Engineer: What surface of the target does this binder cover?

Analyst: A mostly helical, largely hydrophobic face of a bacterial type II restriction endonuclease EcoO109IR domain-containing protein. All structures and binding outcomes here are computed predictions, not measurements.

Engineer: The target sequence is: MNTSFGTQSQNMIVALGLASGSLIKGMDVEFIDKIDGRKKWCQLKAGPNTINSEDVAPLIQKFNAVANLARTNVIDLNNSDLVLGVLYAEEVQLSQHYKIINETYPVLVGQDLWHRLTGFELFYPKLIVSLNQMIFDLETETLLLDGATKLAKEIEESGLLS

The starting 90-residue minibinder is: MKYKELLEELKRFVKKKEKKYSKNADPNTEEGLVKLFVLYILNPGVKRIIRHLSKLIEEGEPTVESLLKVFNDFEEFEDIPKEFSKISKS

In silico complex, binder last:
């Protein structure tokens, strides 16, 4: 996960017990899929356009490495247990890069991903509504979203740095 | 100086949201888990800003280092809503 929002989302998924941090290099989390009962090894991405063409082969190689490790250790693991999770998207929004990956390893997105993580079918739409409300509250009830700009202006006007 | 006003505003915001989202939130229910997730995705950044801003105010004469620390905290936090807005629009 390469963004502040994505990193914080992953940290909270782990902190709330929906997944565990993965011991396997290249995987972000491991979780028990609440729909099919199988353990998943998961790479996480925040949104539908967070990878480029250069990311595709390395992502697939990381999944291939896990599949090879499972085979060497005689672990009950199918390729369909190696998943790419896209936290905040609808399936129709996914770039072609995700569609290429999905030919080999499942790409789980939005409502389906969160249903599998939480066991609650409507978790994702309710989460999106609640996040939008919290962002609205931040914009209207506090100076938090422009705090860096205001602090920089206060420093400039004070002359502290000159 | 407006640092104290900003600090008090942030403290009130955090207290209000913790009360709204953590009161009776049961992580074994859909509603409770949503509330906890929303609270925990945003709240740690705000609490870090409050902590460093409080220390800045205690110093009386802020240093370049202490000001840059608070500035960087604000910039890191501002990325969270910006990233979400980009994702929800696409």
């Amino acid at each position: 996960m390469n963004t502040s929002f994505g990193t914080q989302s992953q940290n909270m998924i782990v902190a709330l017990g929906l997944a565990s941090g993965s011991l396997i290099k290249g995987m972000d989390v491991e979780f028990i899929d609440k729909i099919d009962g199988r353990k998943k090894w998961c790479q996480l991405k925040a949104g539908p356009n967070t990878i480029n063409s250069e990311d595709v082969a390395p992502l697939i190689q990381k999944f291939n490495a896990v599949a090879n490790l499972a085979r060497t250790n005689v672990i009950d693991l199918n390729n369909s247990d190696l998943v790419l999770g896209v936290l905040y998207a609808e399936e129709v929004q996914l770039s072609q890069h995700y569609k290429i990956i999905n030919e080999t390893y499942p790409v789980l997105v939005g409502q389906d991903l969160w249903h599998r993580l939480t066991g609650f079918e409507l978790f994702y739409p309710k989460l999106i509504v609640s996040l939008n409300q919290m962002i609205f509250d931040l914009e209207t009830e506090t100076l938090l979203l422009d705090g860096a700009t205001k602090l920089a202006k206060e420093i400039e006007e004070s002359g502290l740095l000159s | 100086m407006k640092y104290k006003e900003l600090l008090e505003e942030l403290k009130r915001f955090v207290k209000k949201k913790e009360k709204k989202y953590s009161k009776n939130a049961d992580p074994n229910t859909e509603e409770g888990l949503v509330k906890l997730f929303v609270l925990y995705i945003l709240n740690p950044g705000v609490k870090r800003i409050i902590r460093h801003l409080s220390k800045l105010i205690e110093e009386g004469e802020p240093t370049v280092e202490s000001l840059l620390k608070v500035f960087n905290d604000f910039e890191e936090f501002e990325d969270i809503p910006k990233e979400f807005s980009k994702i929800s629009k696409s």

Tell me if P81Y with S88V compromises binding.

Analyst: It doesn't; predicted binding strengthens, and this becomes the running best. In binder helix 3, Tyr81 keeps proline's contact with target Ile135, reaches Leu145 and hydrogen-bonds to Glu139. Binder Val88 meets target Ile128, Leu131, Asn132 and Ile135, where serine had no stable partner. Either mutation could be responsible.

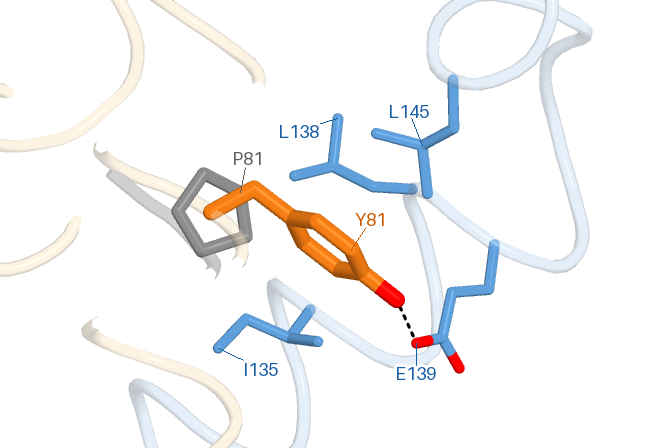
P81Y beside target Ile135, Leu138, Glu139 and Leu145, with the old side chain gray, the new orange and the target blue. Dashes in these pictures mark polar contacts in a single prediction; a bond that most other predictions lack is treated as absent in the text.

Engineer: Suppose someone swapped in I80F. Would that be an upgrade?

Analyst: Yes, a predicted upgrade, and it carries forward. This helix 3 position keeps target Ser4 and Phe5 and adds Gln8, suggesting that the larger ring fills space isoleucine leaves open. Binder Glu83 also gains hydrogen bonds to target Ser4.

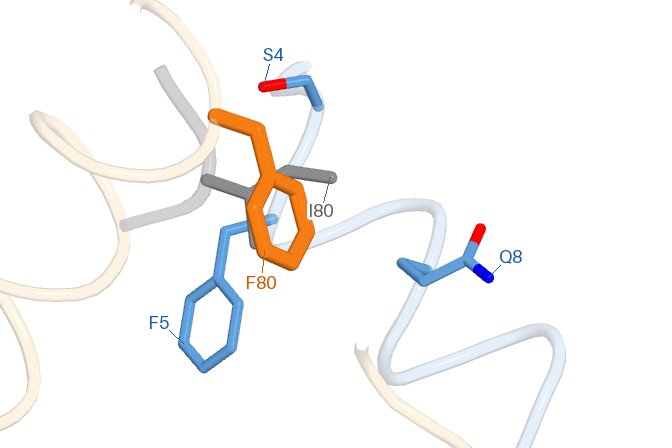
I80F beside target Ser4, Phe5 and Gln8.

Engineer: Does E83N make this a better binder?

Analyst: No, a far worse one in the prediction, so it is dropped. In helix 3, binder Glu83 hydrogen-bonds to target Thr3, Ser4 and the backbone from Ser4 to Gly6. Asparagine holds none of these, probably because it is shorter and lacks the charge that suits backbone amides.

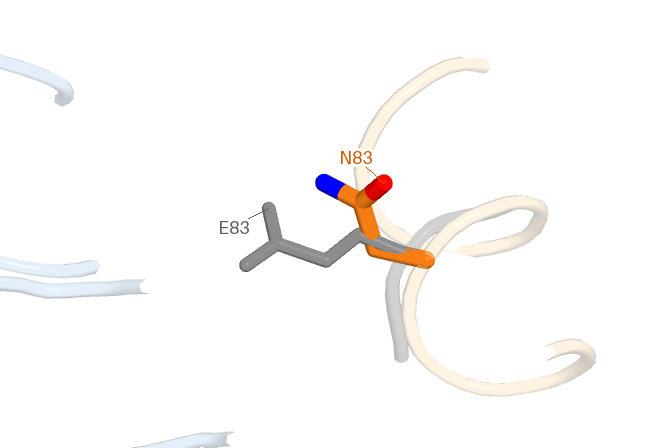
E83N, with the old binder overlaid on the new pose.

Engineer: Would L33D disrupt binding to the target?

Analyst: Yes, modelled binding is badly disrupted, so leucine stays. From helix 2, binder Leu33 nestles among target Leu16, Leu18, Thr118, Phe120 and Phe123. Aspartate retains only Phe123, and burying a charge in this oily patch is probably costly.

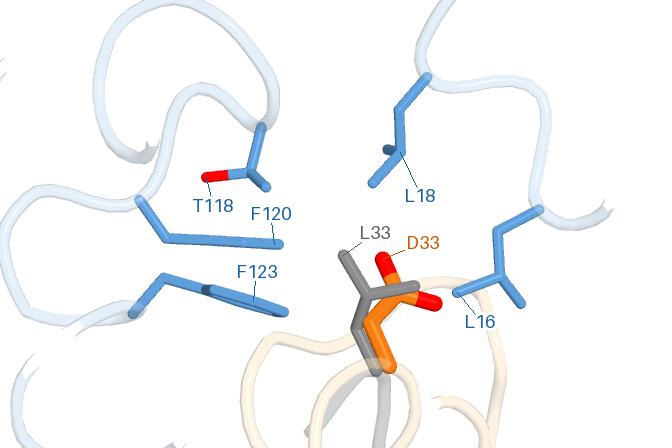
L33D among target Leu16, Leu18, Thr118, Phe120 and Phe123.

Engineer: Explain what F13D with K16L does to binding.

Analyst: The pair severely impairs predicted binding and is discarded. In helix 1, binder Phe13 lies against target Asp137, Leu138, Glu141, Thr142 and Leu144. Aspartate instead meets target Thr140 and Leu143, close to the like charge of Glu139. Binder Leu16 forfeits lysine's salt bridge to target Glu141. Both mutations seem ill suited to this acidic stretch.

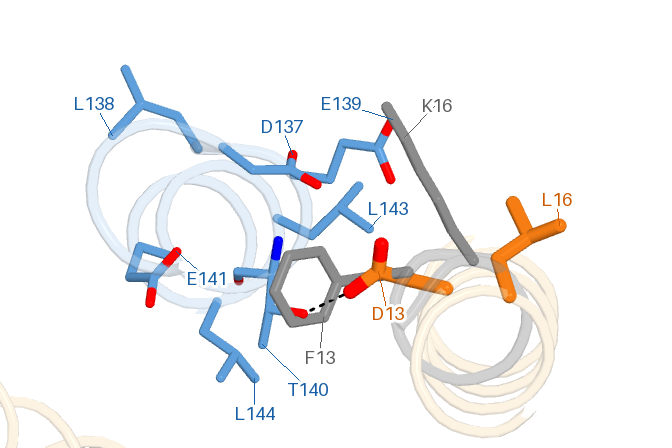
F13D and K16L near target Asp137, Leu138, Glu139 and Glu141.

Engineer: Tell me if Y81F, F84L and I87K together compromise binding.

Analyst: Yes, computed binding is compromised, and the running best stands. In helix 3, binder Phe81 lacks the hydroxyl that bonds to target Glu139. Binder Leu84 loses the ring's contacts with target Met134 and Leu138, while binder Lys87 keeps isoleucine's partners and adds target Gly47. The losses may explain the drop, but no mutation is isolated.

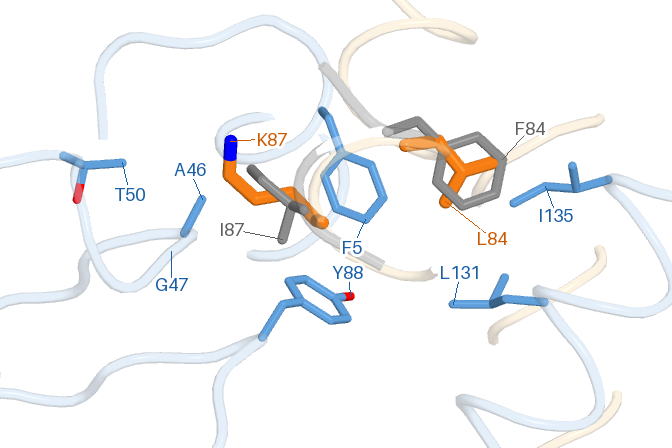
F84L and I87K near target Phe5, Ala46, Tyr88, Leu131 and Ile135.

Engineer: Suppose someone swapped in K89R. Is that an upgrade?

Analyst: No, the prediction is more of a wash, and lysine stays. At the end of helix 3, either side chain touches target Ile135 and forms a salt bridge with Glu139.

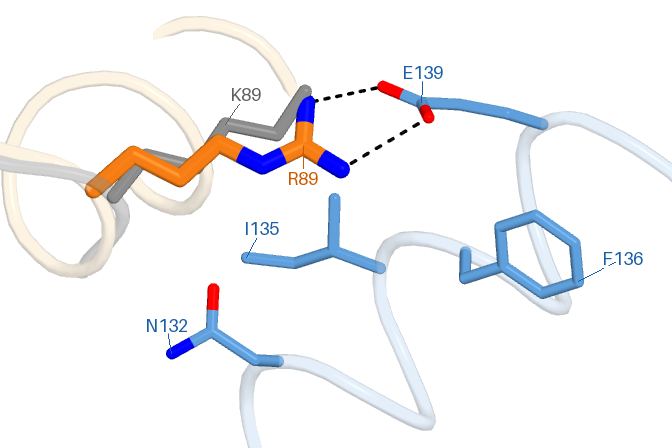
K89R beside target Asn132, Ile135, Phe136 and Glu139.

Engineer: Does Y21M make the binder any better?

Analyst: No, it is predicted to be much worse, so tyrosine stays. Binder Tyr21 in helix 1 rests on target Met134, whereas methionine finds no lasting contact. Binder Leu42 and Phe84 also lose target Leu138, so the rigid ring may support the surrounding packing.

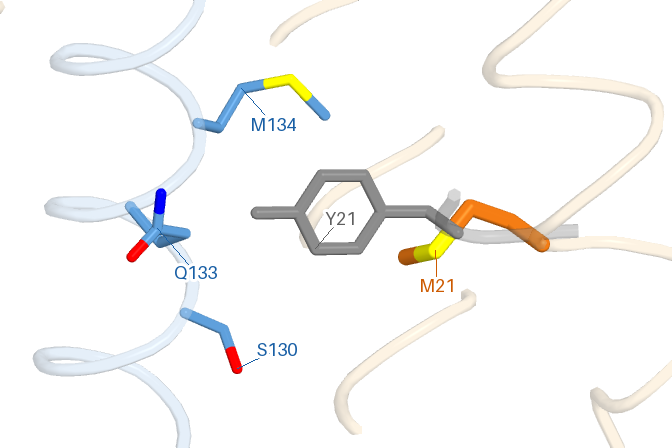
Y21M near target Ser130, Gln133 and Met134.

Engineer: Would I41L, F71L and K89R disrupt binding?

Analyst: Yes, predicted binding weakens, and none is kept. Binder Leu41 in helix 2 retains target Phe5, Gln8 and Ser9. Binder Leu71 in helix 3 keeps target Ala148 but loses Leu151. Since K89R alone is neutral and again preserves the salt bridge, the cost probably lies with one or both leucines.

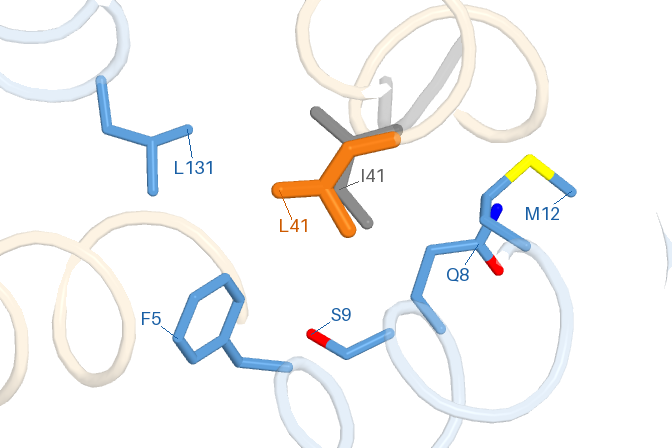
I41L among target Phe5, Gln8, Ser9, Met12 and Leu131.

Engineer: Explain what F74S, E83V and F84I do together.

Analyst: They greatly impair modelled binding and are dropped. All three helix 3 positions disengage, and the binder shifts on the target. Gone are binder Phe74's contacts with target Leu144, Gly147 and Ala148, binder Glu83's hydrogen bonds, and binder Phe84's hydrophobic seat around target Phe5 and Leu131. Their shares of the damage can't be separated, though replacing Glu83 alone with asparagine is already costly.

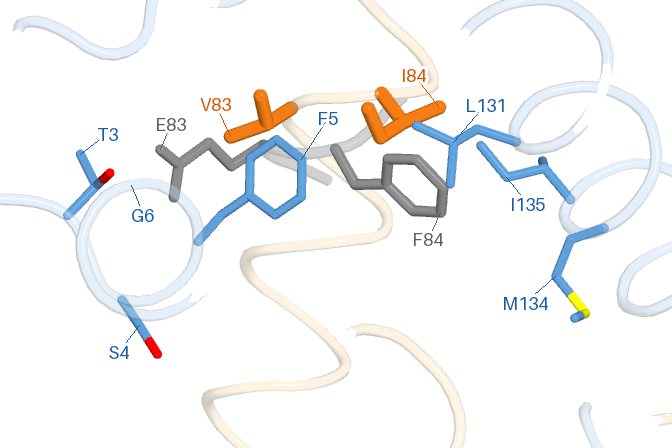
F84I and E83V near target Thr3, Ser4, Phe5, Leu131 and Ile135.

Engineer: Tell me if V88I compromises binding.

Analyst: No, predicted binding is intact but no better, so valine stays. Isoleucine keeps this helix 3 position against target Phe5, Leu131, Asn132 and Ile135 and adds target Tyr88. The site apparently accepts either branched side chain.

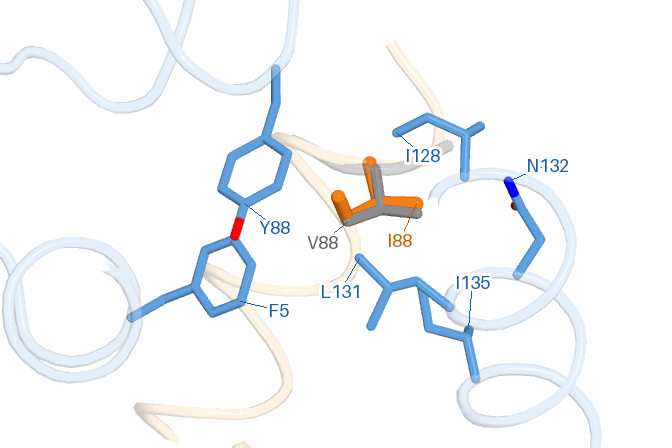
V88I among target Phe5, Tyr88, Leu131, Asn132 and Ile135.

Engineer: Suppose someone swapped in Y3L and K89S. Would binding improve?

Analyst: No, it is computed as a wash, and the running best stands. Binder Leu3 in helix 1 keeps target Leu151 and adds Glu154. Binder Ser89 trades target Ile135 and the Glu139 salt bridge for a hydrogen bond to Asn132. That bridge may be dispensable, unless the mutations offset each other.

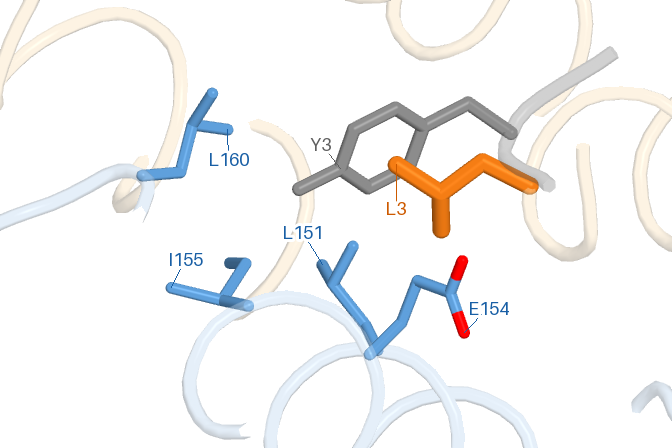
Y3L near target Leu151, Glu154, Ile155 and Leu160.

Engineer: Does F80L make this a better binder?

Analyst: No, a far worse one by prediction, so phenylalanine stays. Like the original isoleucine, leucine touches target Ser4 and Phe5 but misses Gln8. Binder Pro44 also loses target Gln8, and binder Glu83 loses a hydrogen bond to target Ser4. Both trials here suggest that the ring's reach matters.

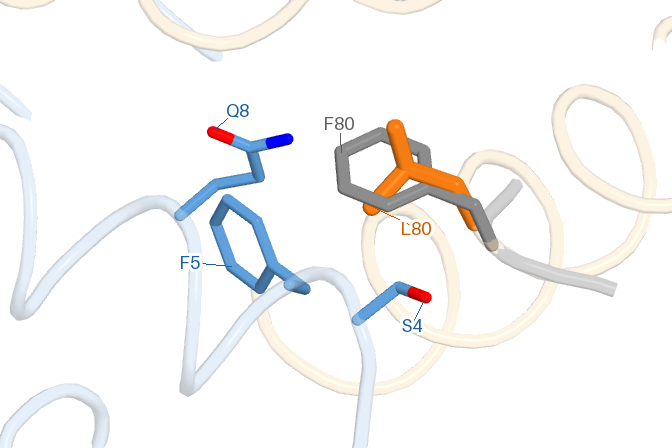
F80L beside target Ser4, Phe5 and Gln8.

Engineer: Would Y3L, K35N and F37A disrupt binding?

Analyst: No, they enhance predicted binding, and all join the running best. Binder Leu3 touches target Glu154 instead of Leu151. In helix 2, position 35 has no persistent contact before or after. Binder Ala37 keeps target Met12 but gives up Ser9, Leu16, Trp114 and Leu127, while binder Tyr40 gains target Ala15. The contacts don't explain the gain; removing a bulky ring might ease crowding, but this trial doesn't isolate that.

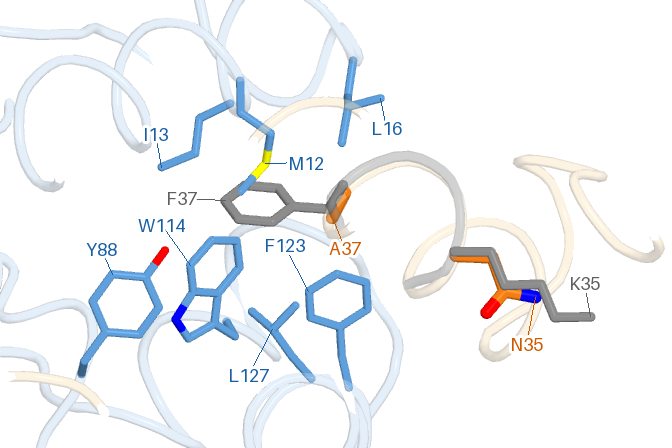
F37A and K35N, with target Met12, Leu16, Trp114 and Leu127.

Engineer: Explain what K4R, L6F and Y40M do to binding.

Analyst: They leave expected binding essentially unchanged and aren't kept. In helix 1, binder Arg4 only grazes target Ser162, and binder Phe6 extends from target Leu143 to Leu144, Gly147 and Lys150. In helix 2, binder Met40 keeps target Met12 and Ala15 and adds Leu16. The extra contacts bring no evident net benefit.

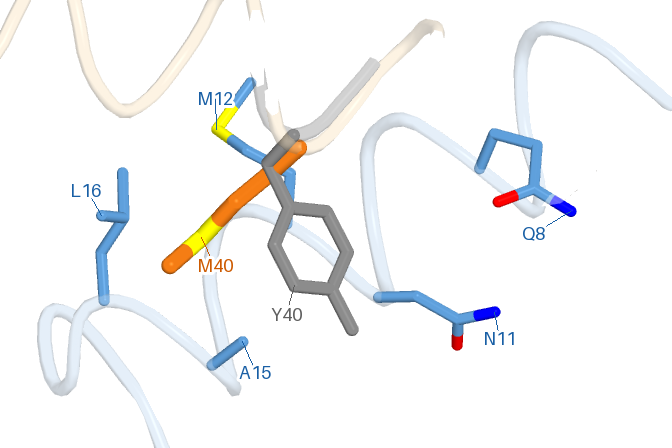
Y40M near target Met12, Ala15 and Leu16.

Engineer: Tell me if N28M with T29S compromises binding.

Analyst: No, modelled binding is about the same, and the running best stands. Both binder loop positions merely brush target Phe120 before and after, so they probably contribute little.

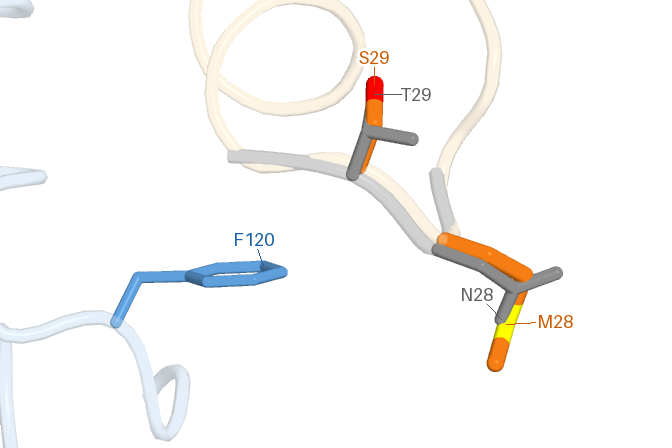
N28M and T29S beside target Phe120.

Engineer: Which design comes out best overall?

Analyst: The one carrying Y3L, K35N, F37A, I80F, P81Y and S88V. It is predicted to bind far better than the start, with a confidently modelled interface.

Its sequence is: MKLKELLEELKRFVKKKEKKYSKNADPNTEEGLVNLAVLYILNPGVKRIIRHLSKLIEEGEPTVESLLKVFNDFEEFEDFYKEFSKIVKS

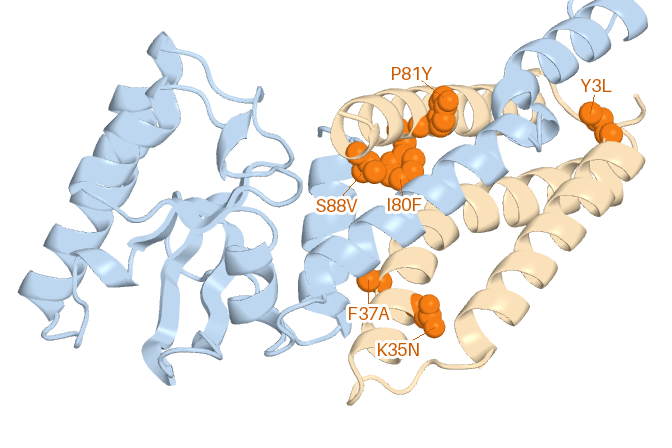
The final complex, with the target pale blue, the binder pale orange and side chains that differ from the start as orange spheres.

Engineer: What does this target want from a binder?

Analyst: The predictions favor hydrophobic packing with a few well-placed polar groups. Single mutations give the clearest guidance: an aromatic binder Phe80 against target Phe5 and Gln8, an acidic binder Glu83 reaching the backbone around target Phe5, a nonpolar binder Leu33 by target Phe120 and Phe123, and binder Tyr21's ring on target Met134.

Combined mutations suggest, less firmly, keeping the binder's Phe13, Phe71, Phe74 and Phe84, a hydrogen-bonding Tyr81, and valine or isoleucine at 88. Position 37 can be small, while 28, 29 and 89 look tolerant. The predictions disfavor aspartate in the oily patch or beside the target's acidic stretch, shortening binder Glu83, and trimming the anchoring rings.